# Designing a minibinder against a Trichoderma RNase III domain-containing protein

The target was an RNase III domain-containing protein from Trichoderma.

Target sequence: MSNQTVQDILQYQFRTPKLLEEALRAPGTDPTTTRQSPRAHGNKGLAMIGDAVLRLAVVDDGIIDGKTTQSCHQMCVAEISNIALSKTLKKWEIGQFVKLHPGQKGVITTGTGASTAEALVGAVWIDSDRDFTTVHRVIHNLDIASEFLHNGNHLCGKAETAVAA

Starting binder sequence: DKDEKKFKKAIKKLDKKDQKKVDKLLKRLKKSKGVSPKVLFKTFRKKLFRIVSNSKNKKKYSPKLLKKIIKLAEKIFKKR

Co-folded model of the target and the binder:
């Protein structure tokens, strides 16, 4: 069934709930599929798309804000590396909604955490019909690249800093 | 519930469209399962700020009102 909690965290309602389900399926063997099935790879396909979209969003934020190319690279390392993305997934407590293969118990790996974060972004990209404004907002809703914005302003929307202060 | 009544009263000071969105948001997040009150609170705060920022009401709501709404929501999430 669709996961309304994940959709609320992303601030995005999936038109195709199966995309969200696919994004939350850990890489590995689905017991109902063969190795020749795309589902045998779990969320890896969506994660490849999400990786590309994340890099675009971070670099776009940086370049439009007047940052150097070196600064944009450094932000990608800091915000969208496997370690950083896994930490983001943990911060939002999305890991409990990930469907693990039967032999895996407990805490998801760094790799699975990262691929899940990327797959959620990839799923939004596809589901929104490649709407960059929408996926950019989802990325910022996860607090990715928030430190690029001076005075707390996001390029895709207003920051909440005035309330938090 | 005392905090829910206070919340309903506080959001009446919002535009009718904004009030409806914020009320619906609280109800939906109260039903959420599996996440801590901390995540629900962060989610509510971010969505409230987006609702207010996207409002067609060109006059900004006071920070005091928004802080009151946020604080009441936090209390409600901690109790569920």
């Amino acid at each position: 069934m669709s996961n309304q909690t994940v959709q609320d965290i992303l601030q995005y309602q999936f038109r195709t709930p199966k995309l969200l389900e696919e994004a939350l399926r850990a890489p590995g063997t689905d017991p109902t599929t063969t190795r020749q099935s795309p589902r045998a790879h779990g969320n890896k396909g969506l994660a490849m798309i999400g990786d590309a979209v994340l890099r675009l969003a971070v670099v776009d934020d940086g370049i439009i804000d007047g940052k150097t190319t070196q600064s944009c690279h450094q932000m990608c390392v800091a915000e969208i590396s496997n370690i950083a993305l896994s930490k983001t997934l943990k911060k939002w407590e999305i890991g409990q909604f990930v469907k693990l293969h039967p032999g895996q118990k407990g805490v998801i790996t760094t790799g699975t955490g990262a691929s899940t974060a990327e797959a959620l972004v990839g799923a939004v990209w596809i589901d929104s019909d490649r709407d960059f404004t929408t996926v950019h907002r989802v990325i910022h809703n996860l607090d990715i690249a928030s430190e690029f914005l001076h005075n707390g302003n996001h390029l895709c929307g207003k920051a909440e800093t005035a309330v938090a202060a | 519930d005392k905090d829910e009544k206070k919340f309903k009263k506080a959001i009446k000071k919002l535009d009718k469209k904004d009030q409806k969105k914020v009320d619906k948001l609280l109800k939906r997040l109260k039903k959420s399962k599996g996440v801590s009150p901390k995540v629900l609170f962060k989610t509510f705060r971010k969505k409230l700020f987006r609702i207010v920022s996207n409002s067609k009401n060109k006059k900004k709501y006071s920070p005091k009102l928004l802080k009151k709404i946020i604080k009441l929501a936090e209390k409600i999430f901690k109790k569920r």

All structures were modeled, and the effects on binding are estimates that no experiment has tested.

## Round 1: Leu29Met + Ser32Asn

Leu29Met + Ser32Asn left the binder's predicted affinity about the same. In helix 2, methionine lay against target Asp8 as leucine had, and in the following loop asparagine preserved serine's hydrogen bond to target Thr5. Binder Arg28 lost its packing against target Gln4 and Asp8, without evident net cost. The starting design remained the template for further mutation.

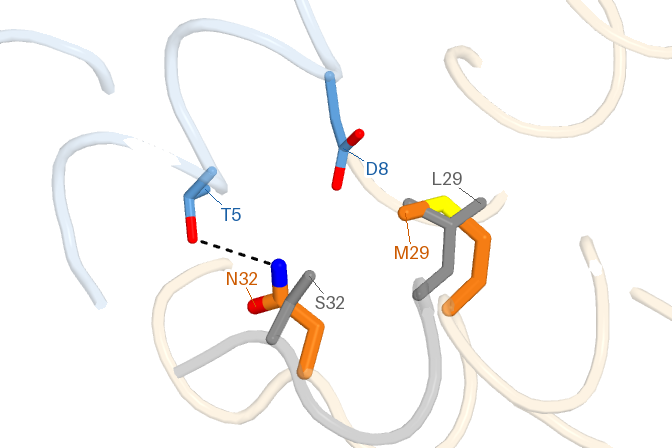
Leu29Met + Ser32Asn beside target Thr5 and Asp8, with old side chains gray, new ones orange and target residues blue. These views use one predicted model apiece and draw its polar contacts as dashes; the description keeps to bonds found in a majority of the models.

## Round 2: Val35Gly + Arg50Tyr

The calculation strongly disfavored Val35Gly + Arg50Tyr, and the pair was dropped. In the template, loop residue Val35 rested on target Thr5 and Phe97, while Arg50 in helix 3 lay against the like-charged target Arg137. The variant could not be placed reliably on the target. Glycine may have removed useful packing and loosened the loop, but the two mutations were not tested separately.

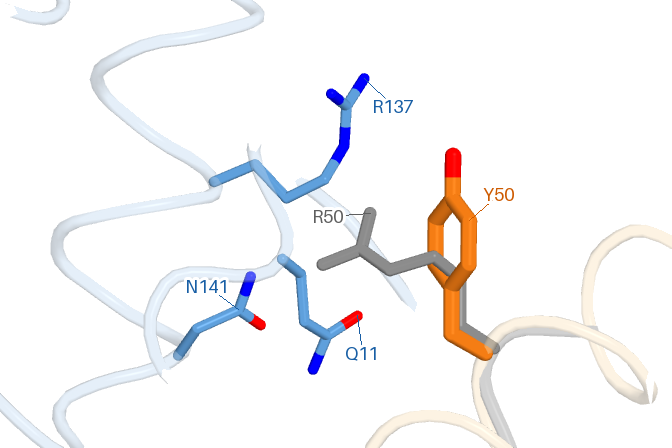
Arg50Tyr, laid onto the template's pose, near target Gln11, Arg137 and Asn141.

## Round 3: Gly34Arg + Lys67Arg

Gly34Arg + Lys67Arg was computed to be favorable and became the template. In the binder's loop, Arg34 kept glycine's backbone hydrogen bond to target Gln96, added one to that residue's backbone and packed against target Phe97. Position 67 in helix 4 went from grazing target Val163 and Ala165 to having no persistent contact. The loop seems the likelier source of the gain, although neither mutation was isolated.

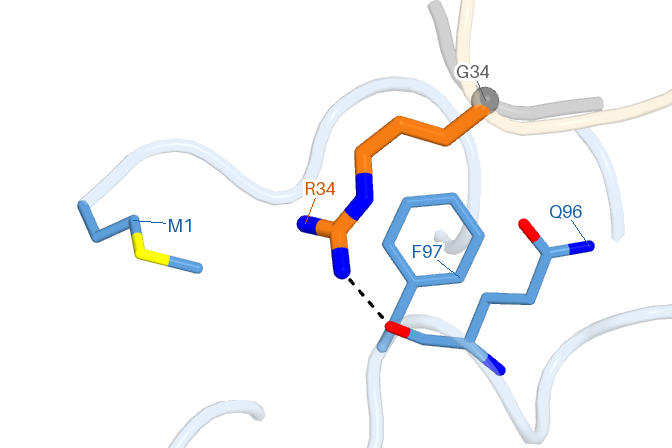
Gly34Arg with target Met1, Gln96 and Phe97.

## Round 4: Val39His

Predicted affinity was much lower with Val39His, so the template was kept. Its Val39, in helix 3, nestled against target Ile9, Trp92 and Glu93, whereas the variant yielded no dependable binding arrangement. A larger, more polar ring probably fitted poorly where a compact hydrocarbon had met the target.

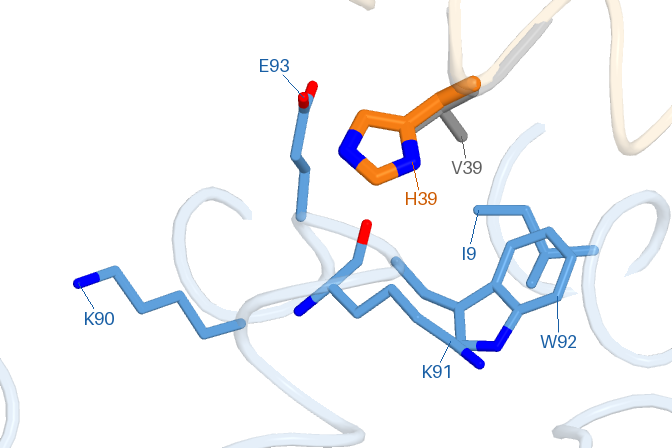
Val39His, superimposed on the template's pose, near target Ile9, Trp92 and Glu93.

## Round 5: Arg28Asn

Arg28Asn was computed to be highly unfavorable and was discarded. From binder helix 2, arginine had packed against target Gln4 and Asp8 and formed a salt bridge with the latter. Asparagine made no lasting contact, presumably because it lacked both the reach and the positive charge.

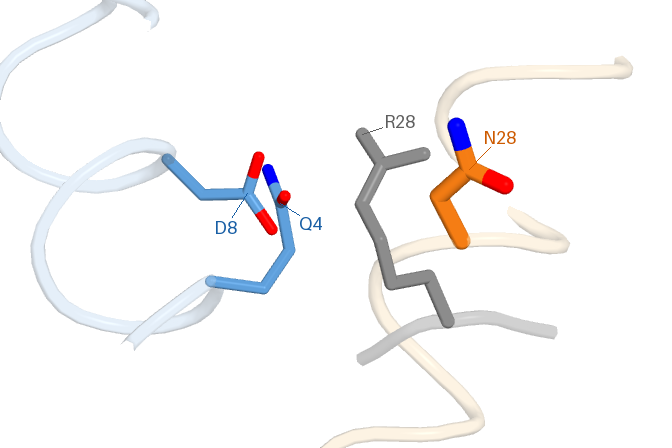
Arg28Asn with target Gln4 and Asp8.

## Round 6: Lys47Ile

Lys47Ile was favored by the calculation and joined the template. In binder helix 3, isoleucine retained lysine's packing against target Asp8 and Gln11 but gave up the salt bridge to Asp8. The contacts alone did not explain the gain. One possibility is that the salt bridge did not repay the cost of stripping water from lysine's charge.

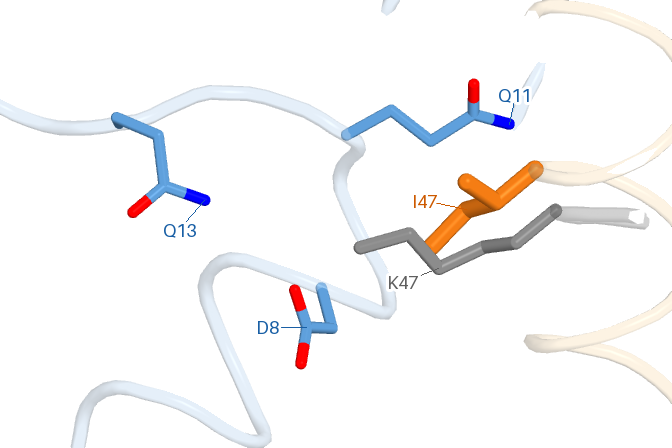
Lys47Ile beside target Asp8, Gln11 and Gln13.

## Round 7: Val35Leu

With Val35Leu, predicted affinity was lower, and valine stayed. Leucine kept the loop's contacts with target Thr5 and Phe97 and also reached Ile9, while binder Arg34 gained a hydrogen bond to target Gln96. However, binder Leu29 lost its packing against target Asp8, and binder Ser32 lost both its packing and its hydrogen bond with target Thr5. The extra bulk apparently made room for itself at its neighbors' expense.

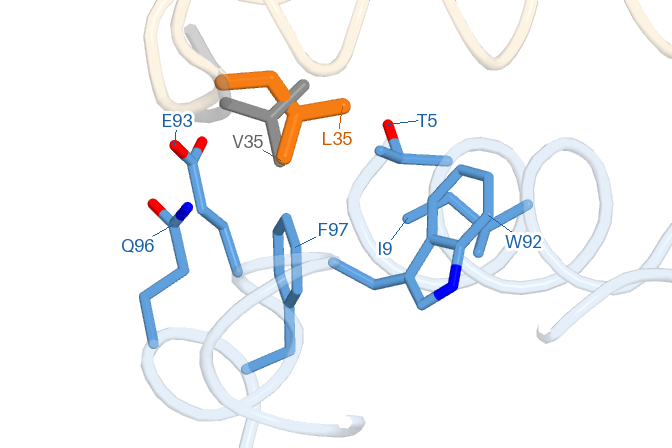
Val35Leu among target Thr5, Ile9, Gln96 and Phe97.

## Round 8: Val39Leu

Val39Leu was strongly disfavored by the calculation and was not kept. Leucine still touched target Trp92 and Glu93 but lost Ile9, and a new salt bridge from binder Lys42 to target Asp143 did not compensate. Since leucine is also hydrophobic, the site seemed to depend on valine's size and shape as well.

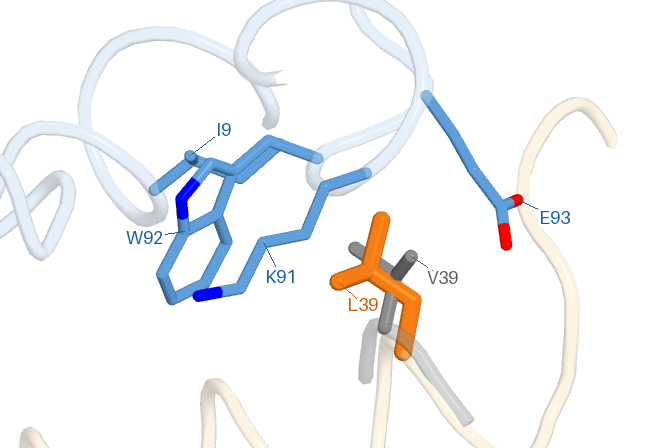
Val39Leu with target Ile9, Trp92 and Glu93.

## Round 9: Arg34Gln + Leu66Ala

Arg34Gln + Leu66Ala was computed to be roughly neutral, leaving the template unchanged. Glutamine lost both hydrogen bonds to target Gln96 but stayed against Phe97, and binder Val35 picked up target Glu93. Position 66 in helix 4 had no stable target contact before or after. The Gln96 bonds thus appeared dispensable.

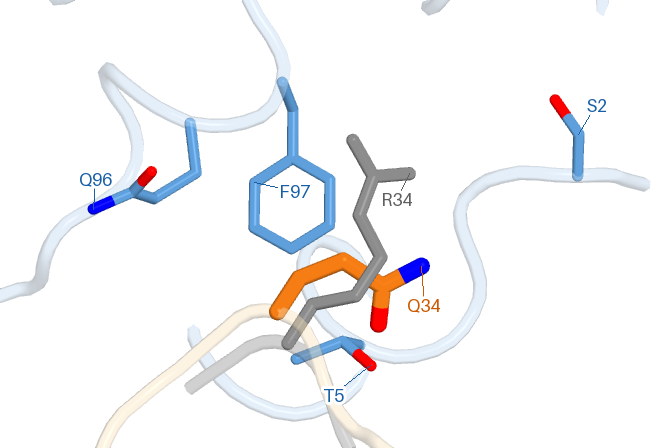
Arg34Gln near target Thr5, Gln96 and Phe97.

## Round 10: Val35Ala

The calculation disfavored Val35Ala, and it was set aside. Where valine had packed against target Thr5 and Phe97, alanine only brushed Thr5 and Gln96. Together with the leucine result, this suggested a narrow size preference: enough side chain to meet the target, but too little to displace neighboring contacts.

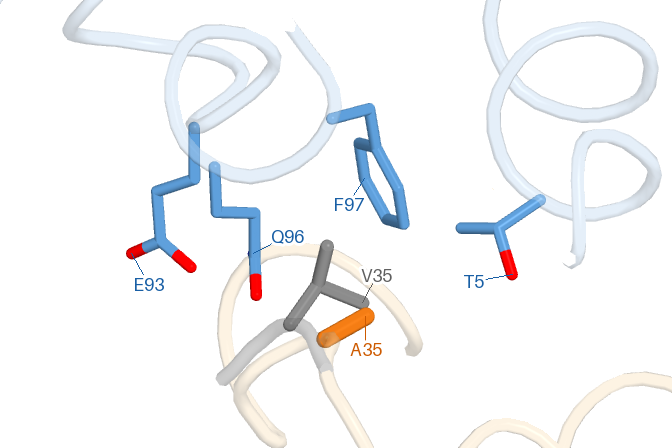
Val35Ala with target Thr5, Glu93, Gln96 and Phe97.

## Round 11: Ile47Ala

Predicted affinity hardly changed with Ile47Ala, and the template retained isoleucine. Alanine kept contact with target Gln11 but lost Asp8. Meanwhile, binder Lys46 gained a backbone hydrogen bond to target Gln11 and packing against Asn141, and binder Arg50 also met Gln11. These contacts may have offset the loss, or removing lysine in round 6 may have mattered more than adding isoleucine.

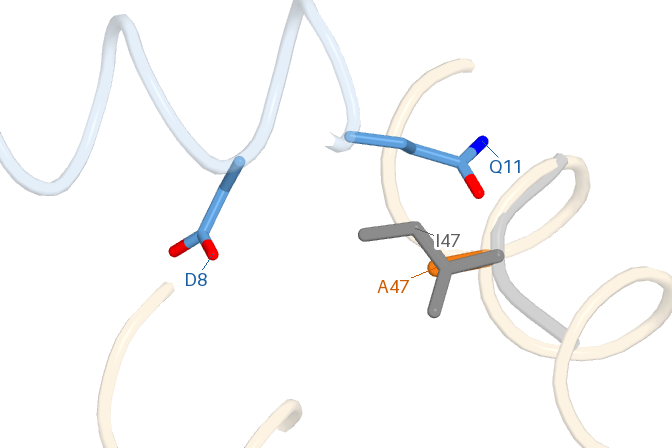
Ile47Ala beside target Asp8 and Gln11.

## Round 12: Lys46Tyr + Phe49Val

Lys46Tyr + Phe49Val, both in binder helix 3, was neither favored nor disfavored by the calculation. Tyrosine stayed against target Trp92 and replaced lysine's salt bridge to target Asp143 with packing and a hydrogen bond. Val49 met target Val163, whereas phenylalanine had lacked a consistent contact. Binder Ile70 also reached Val163, and binder Lys42 formed a salt bridge with Asp143, perhaps standing in for the lost one. The template did not change.

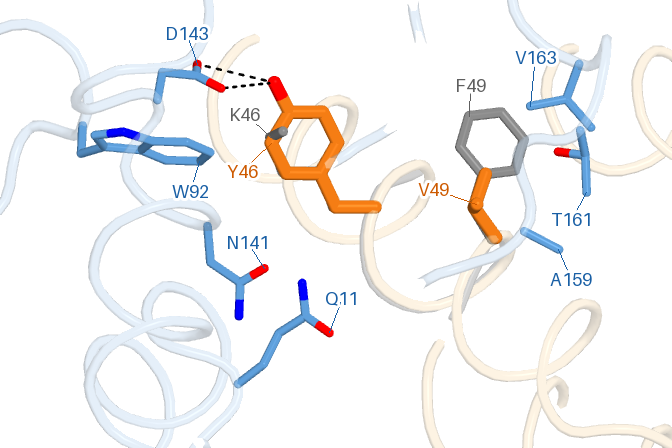
Lys46Tyr + Phe49Val with target Trp92, Asp143 and Val163.

## Round 13: Thr43Arg

Thr43Arg gave a far lower predicted affinity and was rejected. Threonine had rested against target Asp8 from helix 3, and with arginine the model found no convincing placement for the binder. Although arginine can pair with aspartate, this position probably had too little room for so long a side chain.

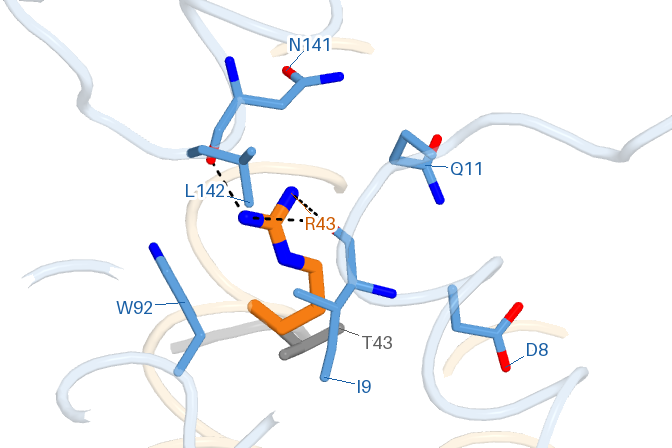
Thr43Arg, laid onto the template's pose, among target Asp8, Ile9, Trp92 and Leu142.

## Round 14: Arg50Asp

Arg50Asp made little difference to predicted affinity, so arginine remained. The charge reversal removed a close approach between two positive side chains, binder Arg50 and target Arg137, but also ended their packing. Aspartate formed no salt bridge and merely grazed target Gln11. Either the effects canceled or the position contributed little.

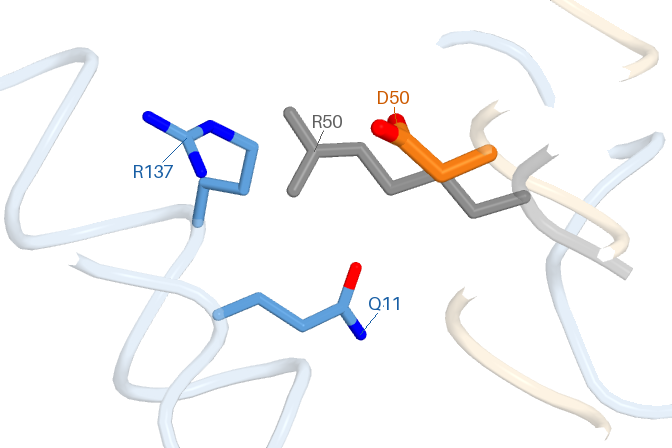
Arg50Asp near target Gln11 and Arg137.

## Round 15: Val39Thr + Arg50Gln

Val39Thr + Arg50Gln was computed to be unfavorable and was not carried forward. Threonine stayed against target Trp92 and hydrogen-bonded to Glu93, but lost valine's packing with Ile9 and Glu93. Binder Gln50 gave up its packing against target Arg137, only skimming it and Gln11. Because position 50 had tolerated aspartate, the likelier cause was exchanging a valine methyl for a hydroxyl, though this was not tested alone.

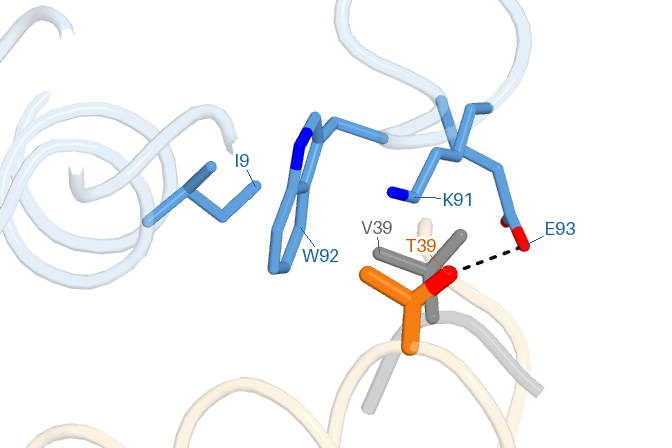
Val39Thr with target Ile9, Trp92 and Glu93.

## Round 16: Arg28Pro

The calculation heavily disfavored Arg28Pro, and the template stood. Proline lost the contact with target Gln4 and the salt bridge to Asp8, which it scarcely reached. The binder shifted, and its Ser32, Val35 and Ser36 lost contacts with target Thr5, Phe97 and Glu93, respectively. Its Lys42 now met target Lys91, and its Lys46 met target His140 and Asn141. Besides removing the charge, proline may have distorted helix 2.

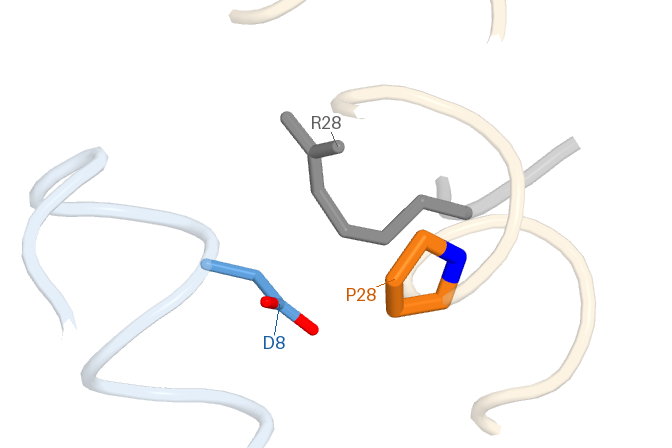
Arg28Pro near target Asp8, with the old binder laid onto the new pose.

## Round 17: Ser32Glu

Predicted affinity was higher with Ser32Glu, which entered the template. Glutamate preserved serine's hydrogen bond and packing with target Thr5 and extended to Phe97. Binder Val35 gained contact with target Glu93, while binder Arg28 lost its packing against target Asp8 and binder Arg34 its hydrogen bonds to target Gln96. The longer reach may explain the benefit, since the shorter asparagine in round 1 had made only the Thr5 bond.

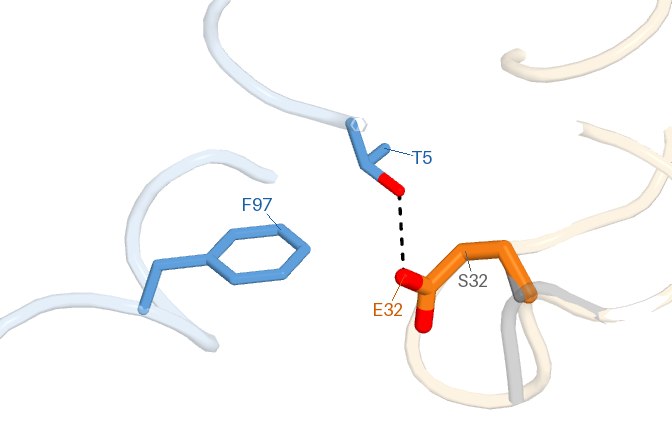
Ser32Glu beside target Thr5 and Phe97.

## What the target wants from a binder

The best design carried Ser32Glu + Gly34Arg + Lys47Ile + Lys67Arg. Its interface was modeled with confidence, and its predicted affinity was much higher than that of the starting binder.

Final binder sequence: DKDEKKFKKAIKKLDKKDQKKVDKLLKRLKKEKRVSPKVLFKTFRKILFRIVSNSKNKKKYSPKLLRKIIKLAEKIFKKR

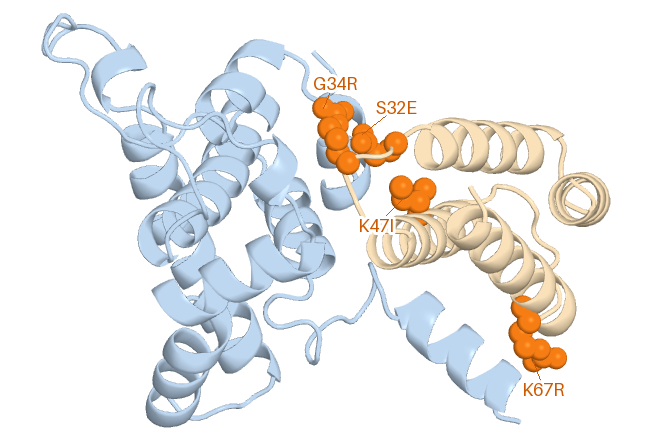
The final complex, with the target pale blue, the binder pale orange and the mutated side chains as orange spheres.

The predictions favored compact side chains at the heart of the interface: binder Val35 against target Phe97, Val39 against target Trp92 and Glu93, and Thr43 against target Asp8 and Ile9. They also favored a long, positive side chain at binder position 28 to pair with target Asp8, an uncharged residue at 47, and side chains at 32 and probably 34 long enough to reach target Phe97. Binder Ser36 hydrogen-bonded to target Glu93 and binder Lys42 paired with target Asp143, but neither was varied. Positions 46, 49, 50 and 66 each tolerated a substitution.

The calculations argued against enlarging or shrinking Val35, adding bulk or polarity at 39, placing arginine at 43, and replacing Arg28 with a short or helix-breaking residue. Overall, a close fit appeared to matter more to predicted affinity than additional hydrogen bonds or salt bridges.